# A helical minibinder against ribonuclease VapC

VapC is a bacterial ribonuclease, the toxin of VapBC toxin–antitoxin systems. The site addressed here is mostly helical, with an arginine-rich stretch beside a patch of alanines and leucines bordered by glutamates.

Target sequence: MIHLDTSVLVDALTGPRRSARALRRAIEQGERILLSTLVVYEWLRGPRSDEELAAQEALFPRESAVAFGREEAALAATLYRAVRRPRGREIDLAVAACAITHGAQFWTLNSEDFRDVPELALFAPGGA

Starting binder: SITERYQRWAGSLIKVIGIYKRLLSDAGRGATAARAEYRDMILLLQAQLPAKKPQYLRELEEQRRAQ

Backbone model:
Amino acid sequence: MIHLDTSVLVDALTGPRRSARALRRAIEQGERILLSTLVVYEWLRGPRSDEELAAQEALFPRESAVAFGREEAALAATLYRAVRRPRGREIDLAVAACAITHGAQFWTLNSEDFRDVPELALFAPGGA
Amino acid sequence: SITERYQRWAGSLIKVIGIYKRLLSDAGRGATAARAEYRDMILLLQAQLPAKKPQYLRELEEQRRAQ
């Protein structure tokens, strides 16, 4: 299982779509792709075209998004207290908590920002 | 039902694939970057189509085990 960060979702589905080929490869290899409701929120609040919204809903319907619930909230608070500089990282840590509770690898374009997050397994896509 | 959800899910993918195929067809010959982007999107959407049925059946089996 691979949980997408917002950075990968945006990069895959909007021009120039640099992550699109790696995402296709993961799907072809049978990987289940997860979005949390927090990633869906960040996607929907941004400037998206009708075509981009339709593509996101067809690929990853919001009805299938994993919730940020009680378990994720407790873990996100634990992560916040564990990292050295948590301020400004609240949403990032909440999304990471969703990946951890689902046993998913976390795919982000900002992997350096997540190296200090305990229990988080980072996904490293192959080259194009 | 599960069959109806799968059919709607597959149908929405096919519809969006059609949208991007039309965008590709309508793009001018000089629009090389835009056409490449539309092709990549079509291929991504098409990859999900054969994956949807097995993923859907796995989710159903997980639900039954949780009951």
């Amino acid at each position: 299982m691979i949980h997408l960060d917002t950075s990968v979702l945006v990069d895959a589905l909007t021009g120039p779509r640099r992550s699109a080929r790696a995402l296709r490869r993961a799907i072809e290899q049978g990987e289940r792709i997860l979005l949390s409701t927090l990633v869906v929120y960040e996607w929907l609040r941004g400037p998206r075209s009708d075509e981009e919204l339709a593509a996101q809903e067809a690929l990853f319907p919001r009805e299938s998004a994993v919730a940020f619930g009680r378990e994720e909230a407790a873990l996100a608070a634990t992560l916040y207290r564990a990292v050295r500089r948590p301020r400004g990282r609240e949403i990032d840590l909440a999304v990471a908590a969703c990946a951890i509770t689902h046993g998913a690898q976390f795919w982000t374009l900002n992997s350096e920002d997540f190296r200090d997050v305990p229990e988080l397994a980072l996904f490293a896509p192959g080259g194009a | 039902s599960i069959t109806e959800r799968y059919q709607r899910w597959a149908g929405s993918l096919i519809k969006v694939i059609g949208i991007y195929k039309r965008l590709l067809s309508d793009a001018g010959r000089g629009a090389t970057a835009a056409r490449a982007e539309y092709r990549d999107m079509i291929l991504l959407l098409q990859a999900q189509l054969p994956a949807k049925k097995p993923q859907y059946l796995r989710e159903l089996e997980e639900q039954r085990r949780a009951q």

None of these binders has been made or assayed, so structures and outcomes alike are computed.

The binder's first helix lies against target Glu51, Ala54, Ala55 and Ala58, while its second runs past target Arg17, Arg21 and Arg24 to Ile27 and Leu59. All edits are to the binder. Each variant is built on and compared with the reference, the best design so far.

## Contacts along both helices

The first variant has tyrosine in place of Leu13, which rests on target Ala58, and leucine in place of Val16, which covers target Ala54, Ala55 and Ala58. The calculation strongly disfavors the pair, and it is dropped. No reliable bound arrangement emerges. Larger side chains may crowd this alanine surface, though neither edit is tested alone.

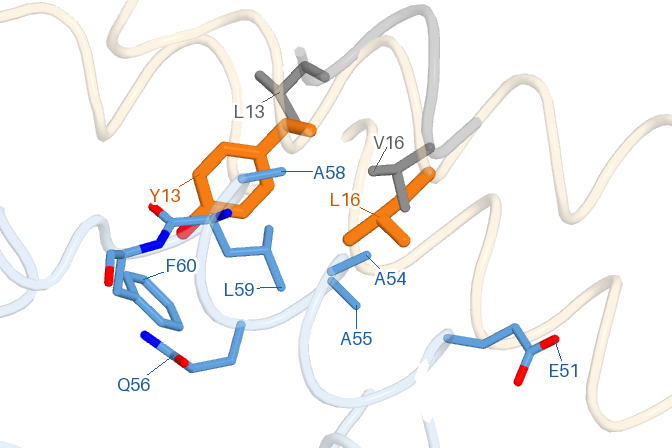
Leucine in place of Val16 and tyrosine in place of Leu13, with old side chains gray, new ones orange, and target residues such as Ala54, Ala55 and Ala58 blue. Only one of the repeated predictions is pictured each time, with dashes for its possible hydrogen bonds; only those that persist from model to model count as bonds in the text.

On the second helix, lysine goes in place of Glu37, which touches target Pro16 and forms a salt bridge with Arg17, and phenylalanine in place of Leu44, which nestles against target Leu23, Arg24 and Leu59. Predicted binding is far weaker, so the reference stands. The binder cannot be placed with confidence; repulsion from target Arg17 and an oversized ring are both plausible causes.

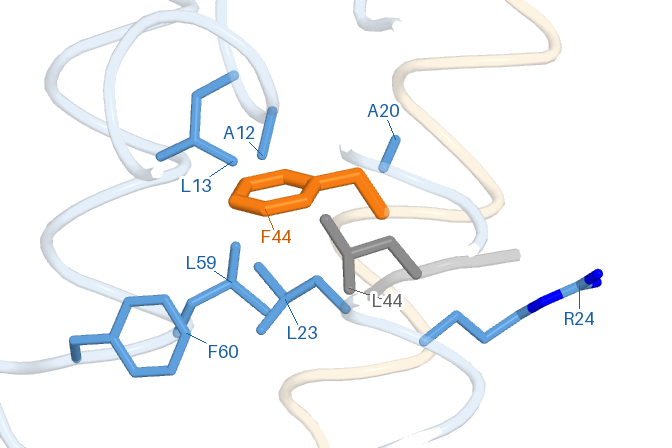
Phenylalanine in place of Leu44, near target Leu23, Arg24 and Leu59.

Tyrosine in place of Leu13, the contact with target Ala58, now accompanies leucine in place of Glu62, which has no lasting target contact. This variant is heavily disfavored by the calculation and set aside. Its placement is uncertain, but suspicion falls on the tyrosine because only that edit lies in the interface.

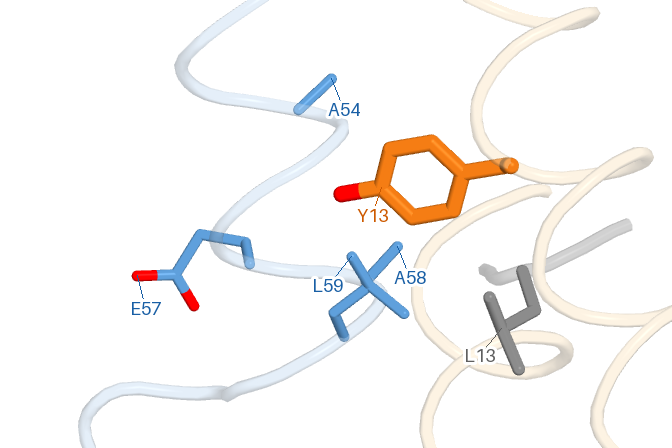
Tyrosine in place of Leu13, beside target Ala54, Glu57, Ala58 and Leu59.

Arginine in place of Leu13 changes the same contact with target Ala58, alongside methionine in place of binder Arg58, which has no steady partner. The variant is predicted to bind much more weakly and is not kept. No dependable complex is modelled. A charged group may be costly where leucine meets a nonpolar surface.

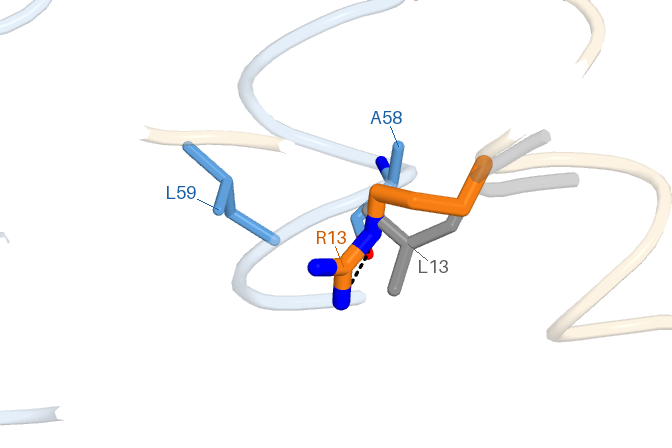
Arginine in place of Leu13, by target Ala58 and Leu59.

A single edit puts glutamate in place of Asp40, the second-helix residue salt-bridged to target Arg21. The calculation disfavors it by a wide margin, leaving the reference unchanged. Glutamate keeps the charge and adds only a methylene group, and without a trustworthy structure there are no contacts to explain the loss.

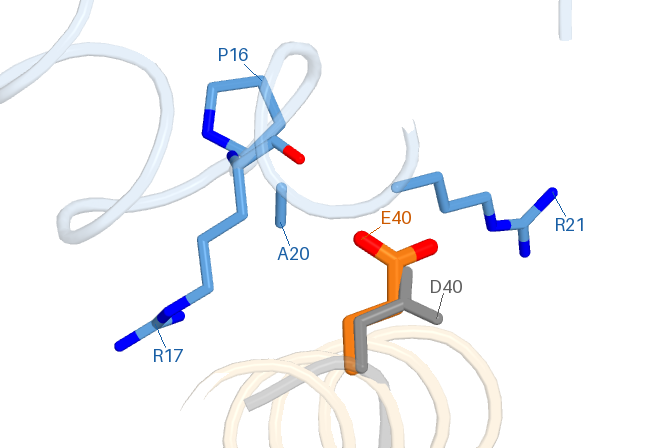
Glutamate in place of Asp40, with target Pro16, Arg17, Ala20 and Arg21.

## The margins near target Glu51 and Ile27

Asparagine in place of Ile19 comes with tryptophan in place of Ala51. The old residues only graze target Glu51 and Ile27, respectively. Much weaker binding is predicted, and both edits are discarded. The model settles on no clear arrangement. Asparagine's poor helix propensity or tryptophan's bulk could be responsible.

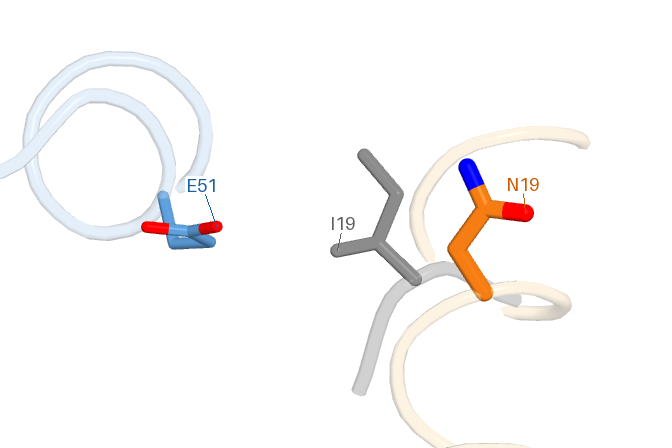
Asparagine in place of Ile19, near target Glu51.

Lysine goes in place of binder Leu23, a first-helix residue that just brushes target Glu51. This variant is predicted to bind far more tightly and becomes the reference. Lys23 lies against Glu51 and forms a salt bridge with it, while binder Tyr20 loses its hydrogen bond to that residue's backbone. The gain belongs to this lone edit, probably because a charge pair replaces a marginal nonpolar contact.

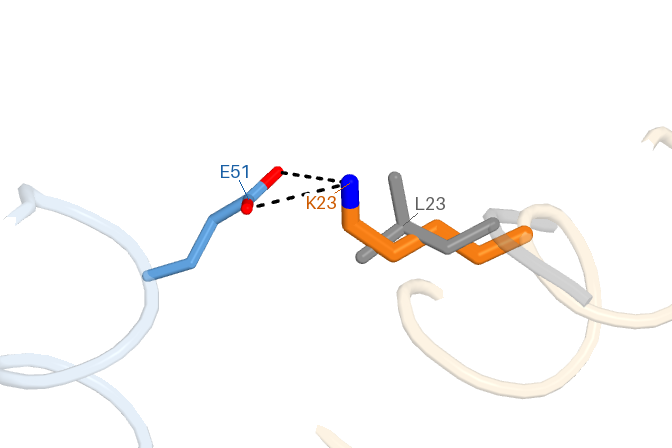
Lysine in place of Leu23, beside target Glu51.

## Target Arg17, Arg21, Arg24 and their neighbors

With Lys23 present, glutamate in place of Asp40, the partner of target Arg21, is paired with arginine in place of Ala66, which lies outside the interface. Predicted binding is essentially unchanged, and neither edit is adopted. Glu40 touches target Ala20 and bridges to both Arg21 and Arg24, without evident net benefit. The contrast with the earlier glutamate variant suggests that its effect depends on the surrounding sequence.

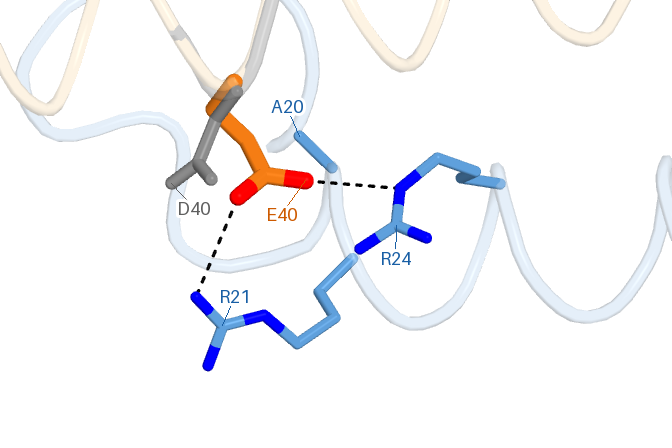
Glutamate in place of Asp40, by target Ala20, Arg21 and Arg24.

Next come aspartate in place of Glu37, which meets target Pro16 and pairs with Arg17, and tyrosine in place of Gln48, which touches target Ile27 and Leu59 and hydrogen-bonds to the latter's backbone. The combination is strongly disfavored by the calculation and dropped. Tyr48 keeps those contacts and adds target Phe60, but Asp37 lacks the salt bridge, and binder Val16 leaves target Ala58. The shorter acid may not reach Arg17, although the tyrosine could also disturb the fit.

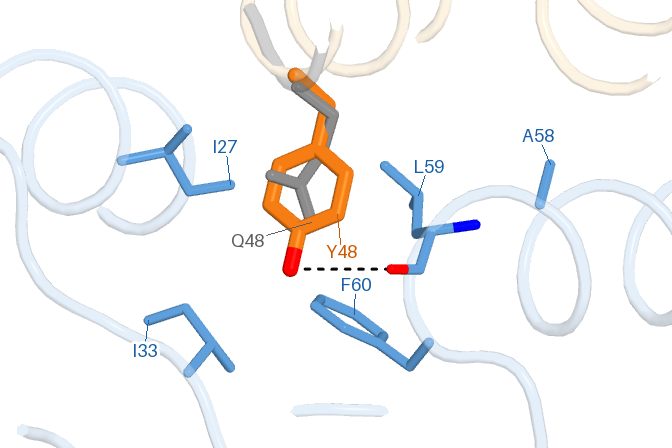
Tyrosine in place of Gln48, among target Ile27, Leu59 and Phe60.

Methionine in place of Gln48 alters the same contacts with target Ile27 and Leu59, together with glutamate in place of Ala33, which has no stable contact. The calculation shows no real preference, so the reference stays. Glu33 finds no partner, Met48 retains the packing without the hydrogen bond, and binder Val16 again leaves target Ala58. That hydrogen bond therefore appears dispensable.

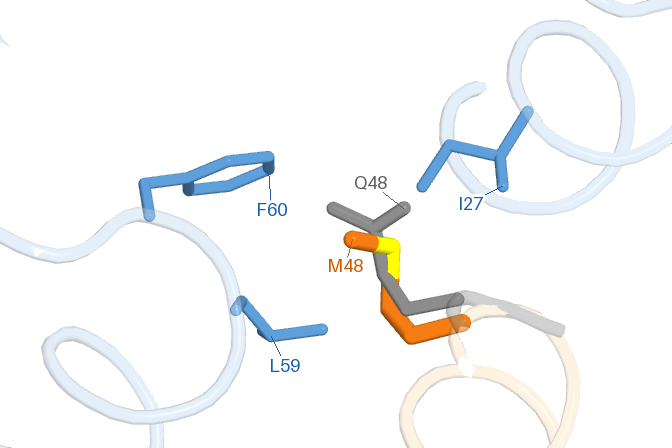
Methionine in place of Gln48, with target Ile27, Leu59 and Phe60.

Tryptophan in place of Tyr20, which now only skims target Arg17, Glu51 and Ala55, is combined with glutamate in place of Asp40, still paired with target Arg21. Tighter binding is predicted, and both edits enter the reference. Trp20 settles onto the residues tyrosine skims and hydrogen-bonds to the Glu51 backbone. Glu40 touches target Ala20, bridges to Arg21 and Arg24, and hydrogen-bonds to the Arg21 backbone.

Elsewhere, binder Glu37 gains target Gly15, and binder Met41 and Leu45 reach target Ala55, while Lys23 loses its salt bridge. Since Glu40 brings no gain in earlier variants, the broader ring is the likelier contributor, but the edits may cooperate.

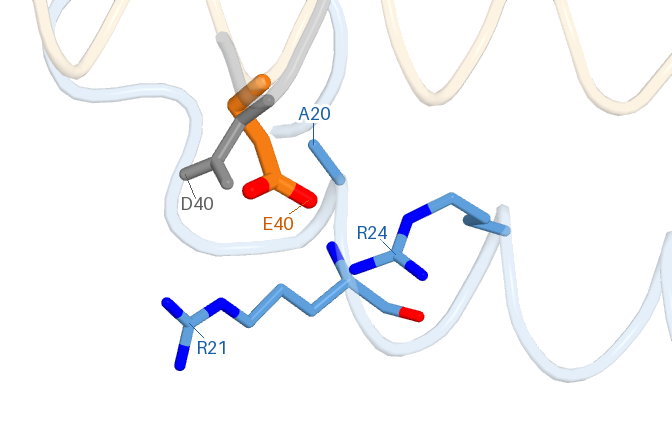
Glutamate in place of Asp40, alongside target Ala20, Arg21 and Arg24.

Another variant has glutamate in place of Leu13, over target Ala58, and isoleucine in place of Leu45, against target Ala55 and Leu59. It is predicted to bind far more weakly and is abandoned. No convincing complex results. Burying an acid could be costly, as could a beta-branched side chain in the helix.

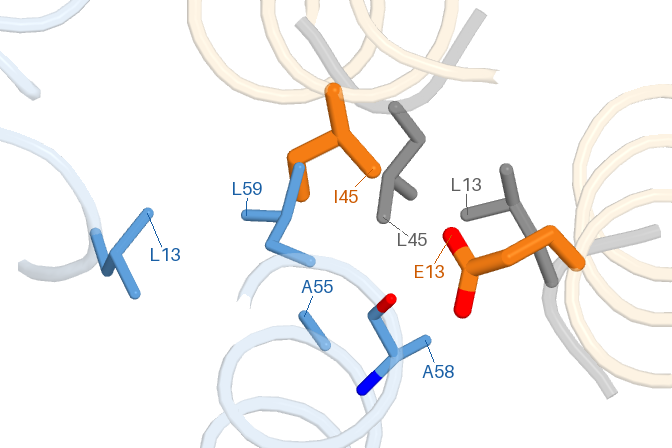
Isoleucine in place of Leu45 and glutamate in place of Leu13, near target Ala55, Ala58 and Leu59.

Arginine in place of Glu40, the partner of target Arg21 and Arg24, comes with leucine in place of Ala47, which also touches Arg24. The calculation sharply disfavors this pair, and the reference holds. The binding geometry is unresolved, but a positive charge facing the target's arginines is a likely liability.

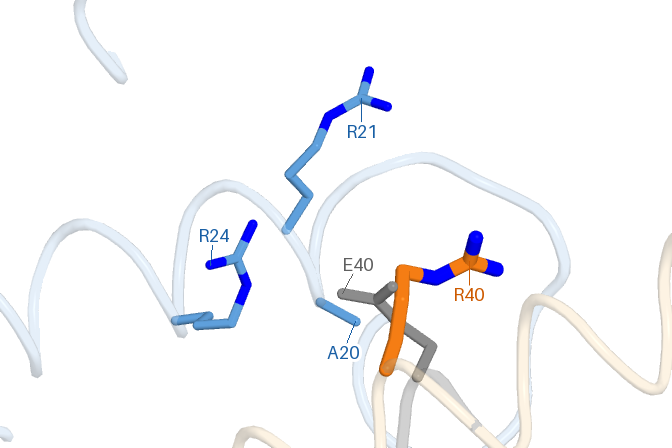
Arginine in place of Glu40, with target Ala20, Arg21 and Arg24.

## The binder's first helix near target Ala58

Histidine goes in place of Trp9, which hydrogen-bonds to the backbone of target Ala58, and arginine in place of Pro54, a second-helix residue without steady contact. The variant is favored by the calculation and becomes the reference. His9 rests on target Pro61 and hydrogen-bonds to Glu63, which also gains contact with binder Arg5 and a salt bridge with binder Arg8. Arg54 lightly touches target Ile27 and Gly30. Either the new polar network or removal of a helical proline could explain the gain.

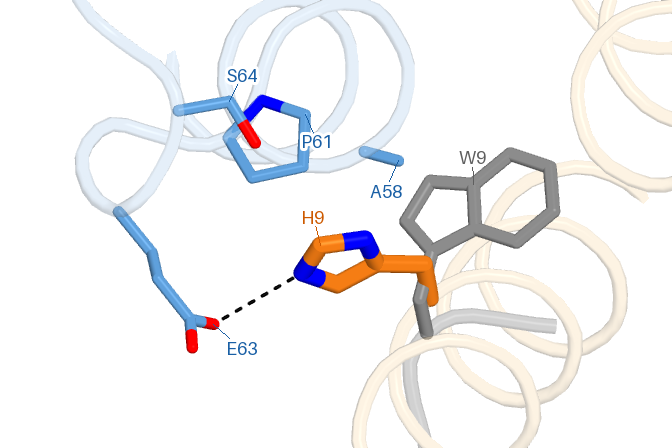
Histidine in place of Trp9, near target Ala58, Pro61, Glu63 and Ser64.

## Binder position 40 and the nonpolar patch

Proline in place of Ser12, which grazes target Ala58, accompanies aspartate in place of Glu40, which engages target Ala20, Arg21 and Arg24. Predicted binding weakens greatly, and neither edit is retained. Pro12 still grazes Ala58, Asp40 keeps only the Arg21 salt bridge, and binder Arg5, Arg8 and His9 lose contacts with target Glu63 or Pro61. Proline may distort the first helix, with the shorter acid possibly adding to the cost.

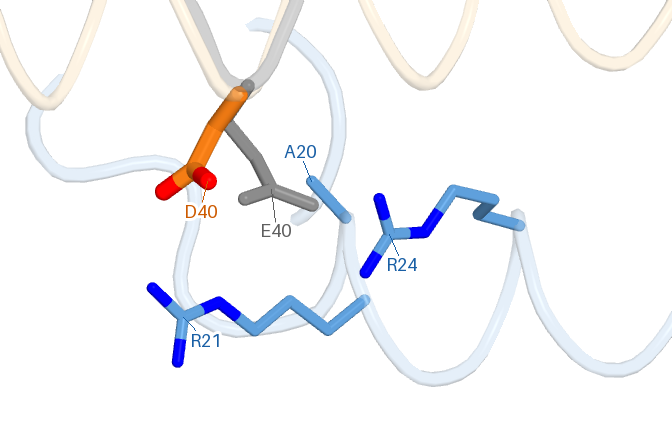
Aspartate in place of Glu40, beside target Ala20, Arg21 and Arg24.

Arginine in place of Glu40, opposite target Arg21 and Arg24, is now joined by glutamate in place of Leu45, which leans on target Leu59. Strongly disfavored by the calculation, the variant is dropped. The binder sits differently, with neither new residue in steady contact. Charge repulsion and an acid in the nonpolar patch could each dislodge it.

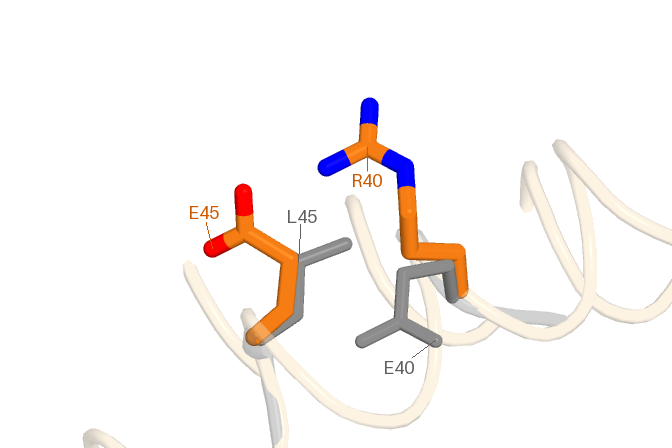
Arginine in place of Glu40 and glutamate in place of Leu45, with no target residues drawn.

Methionine in place of both Glu40 and Leu45 changes those same contacts with the target's arginines and Leu59. Binding is predicted to be about the same, and the reference is kept. Met40 lies on target Ala20 and Arg21 without salt bridges, and Met45 spans target Ala55 and Leu59. Binder Glu37 gains packing against target Arg17 and binder Lys52 hydrogen-bonds to the Leu59 backbone, while binder Met41 and Ala47 lose target Ala55 and Arg24, respectively. The new contacts may offset the losses.

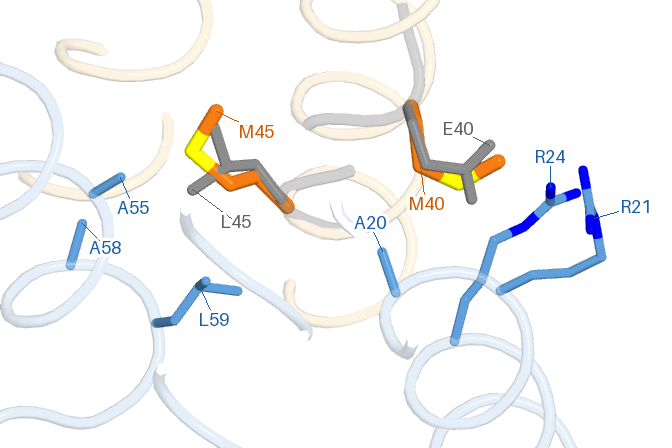
Methionine in place of Glu40 and Leu45, with target Arg21, Arg24, Ala55 and Leu59.

On the first helix, lysine goes in place of Arg5, which touches target Glu63, and aspartate in place of Val16, which covers target Ala54, Ala55 and Ala58. Far weaker binding is predicted, so both are left behind. The binder shifts to another arrangement in which neither residue holds a contact. A carboxylate against the alanines seems more damaging than the conservative lysine edit.

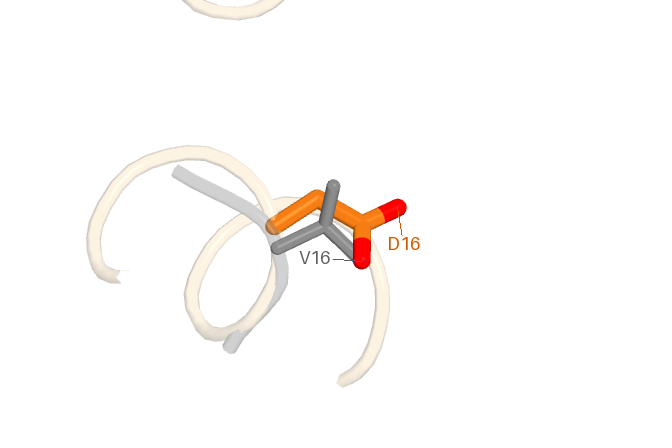
Aspartate in place of Val16, with no target residues drawn.

Glutamine in place of Glu40, which bridges target Arg21 and Arg24, is paired with valine in place of Ala47, which meets Arg24. The calculation finds little difference, and the reference remains. Gln40 touches target Arg17 instead, while Val47 reaches target Arg24, Ile27 and Glu28. Either the salt bridges contribute little or valine's packing compensates.

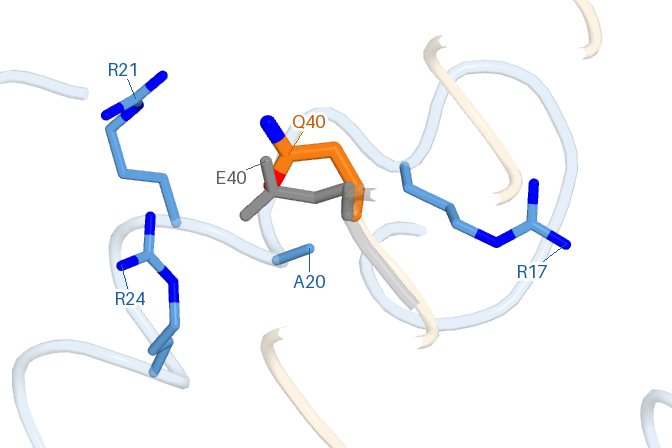
Glutamine in place of Glu40, near target Arg17, Ala20, Arg21 and Arg24.

## The whole interface

The best design carries histidine in place of Trp9, tryptophan in place of Tyr20, lysine in place of Leu23, glutamate in place of Asp40 and arginine in place of Pro54. Its interface is modelled with confidence, and it is predicted to bind far more tightly than the starting binder.

Final binder: SITERYQRHAGSLIKVIGIWKRKLSDAGRGATAARAEYREMILLLQAQLPAKKRQYLRELEEQRRAQ

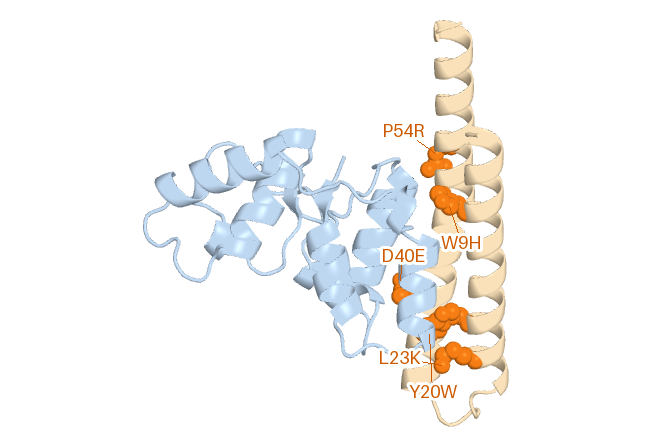
The final complex, with the target pale blue, the binder pale orange and side chains that differ from the start as orange spheres.

The predictions favor a nonpolar center of moderately sized side chains: binder Leu13 and Val16 on the target's alanines, Met41 against target Leu13 and Ala55, and Leu44 and Leu45 around target Leu59. In paired edits, methionine is tolerated at binder positions 45 and 48, and valine at 47.

Around that center, they favor binder Glu37 opposite target Arg17, a broad aromatic ring at position 20, and Arg5, Arg8 and His9 facing target Glu63, although no variant isolates these. Binder Lys23 near target Glu51 gives the only isolated gain, even though its salt bridge is absent from the final model. Glutamate at binder position 40 suits the final sequence but not the starting one, and methionine or glutamine there gives similar predicted binding when paired with another edit.

The calculations argue against charges at binder positions 13, 16 and 45, extra bulk at 13, 16 and 44, positive residues at 37 or 40, a shorter acid at 37, and proline within the first helix. Each warning rests on paired edits, and the most consistent evidence is for keeping Leu13 and avoiding arginine at position 40.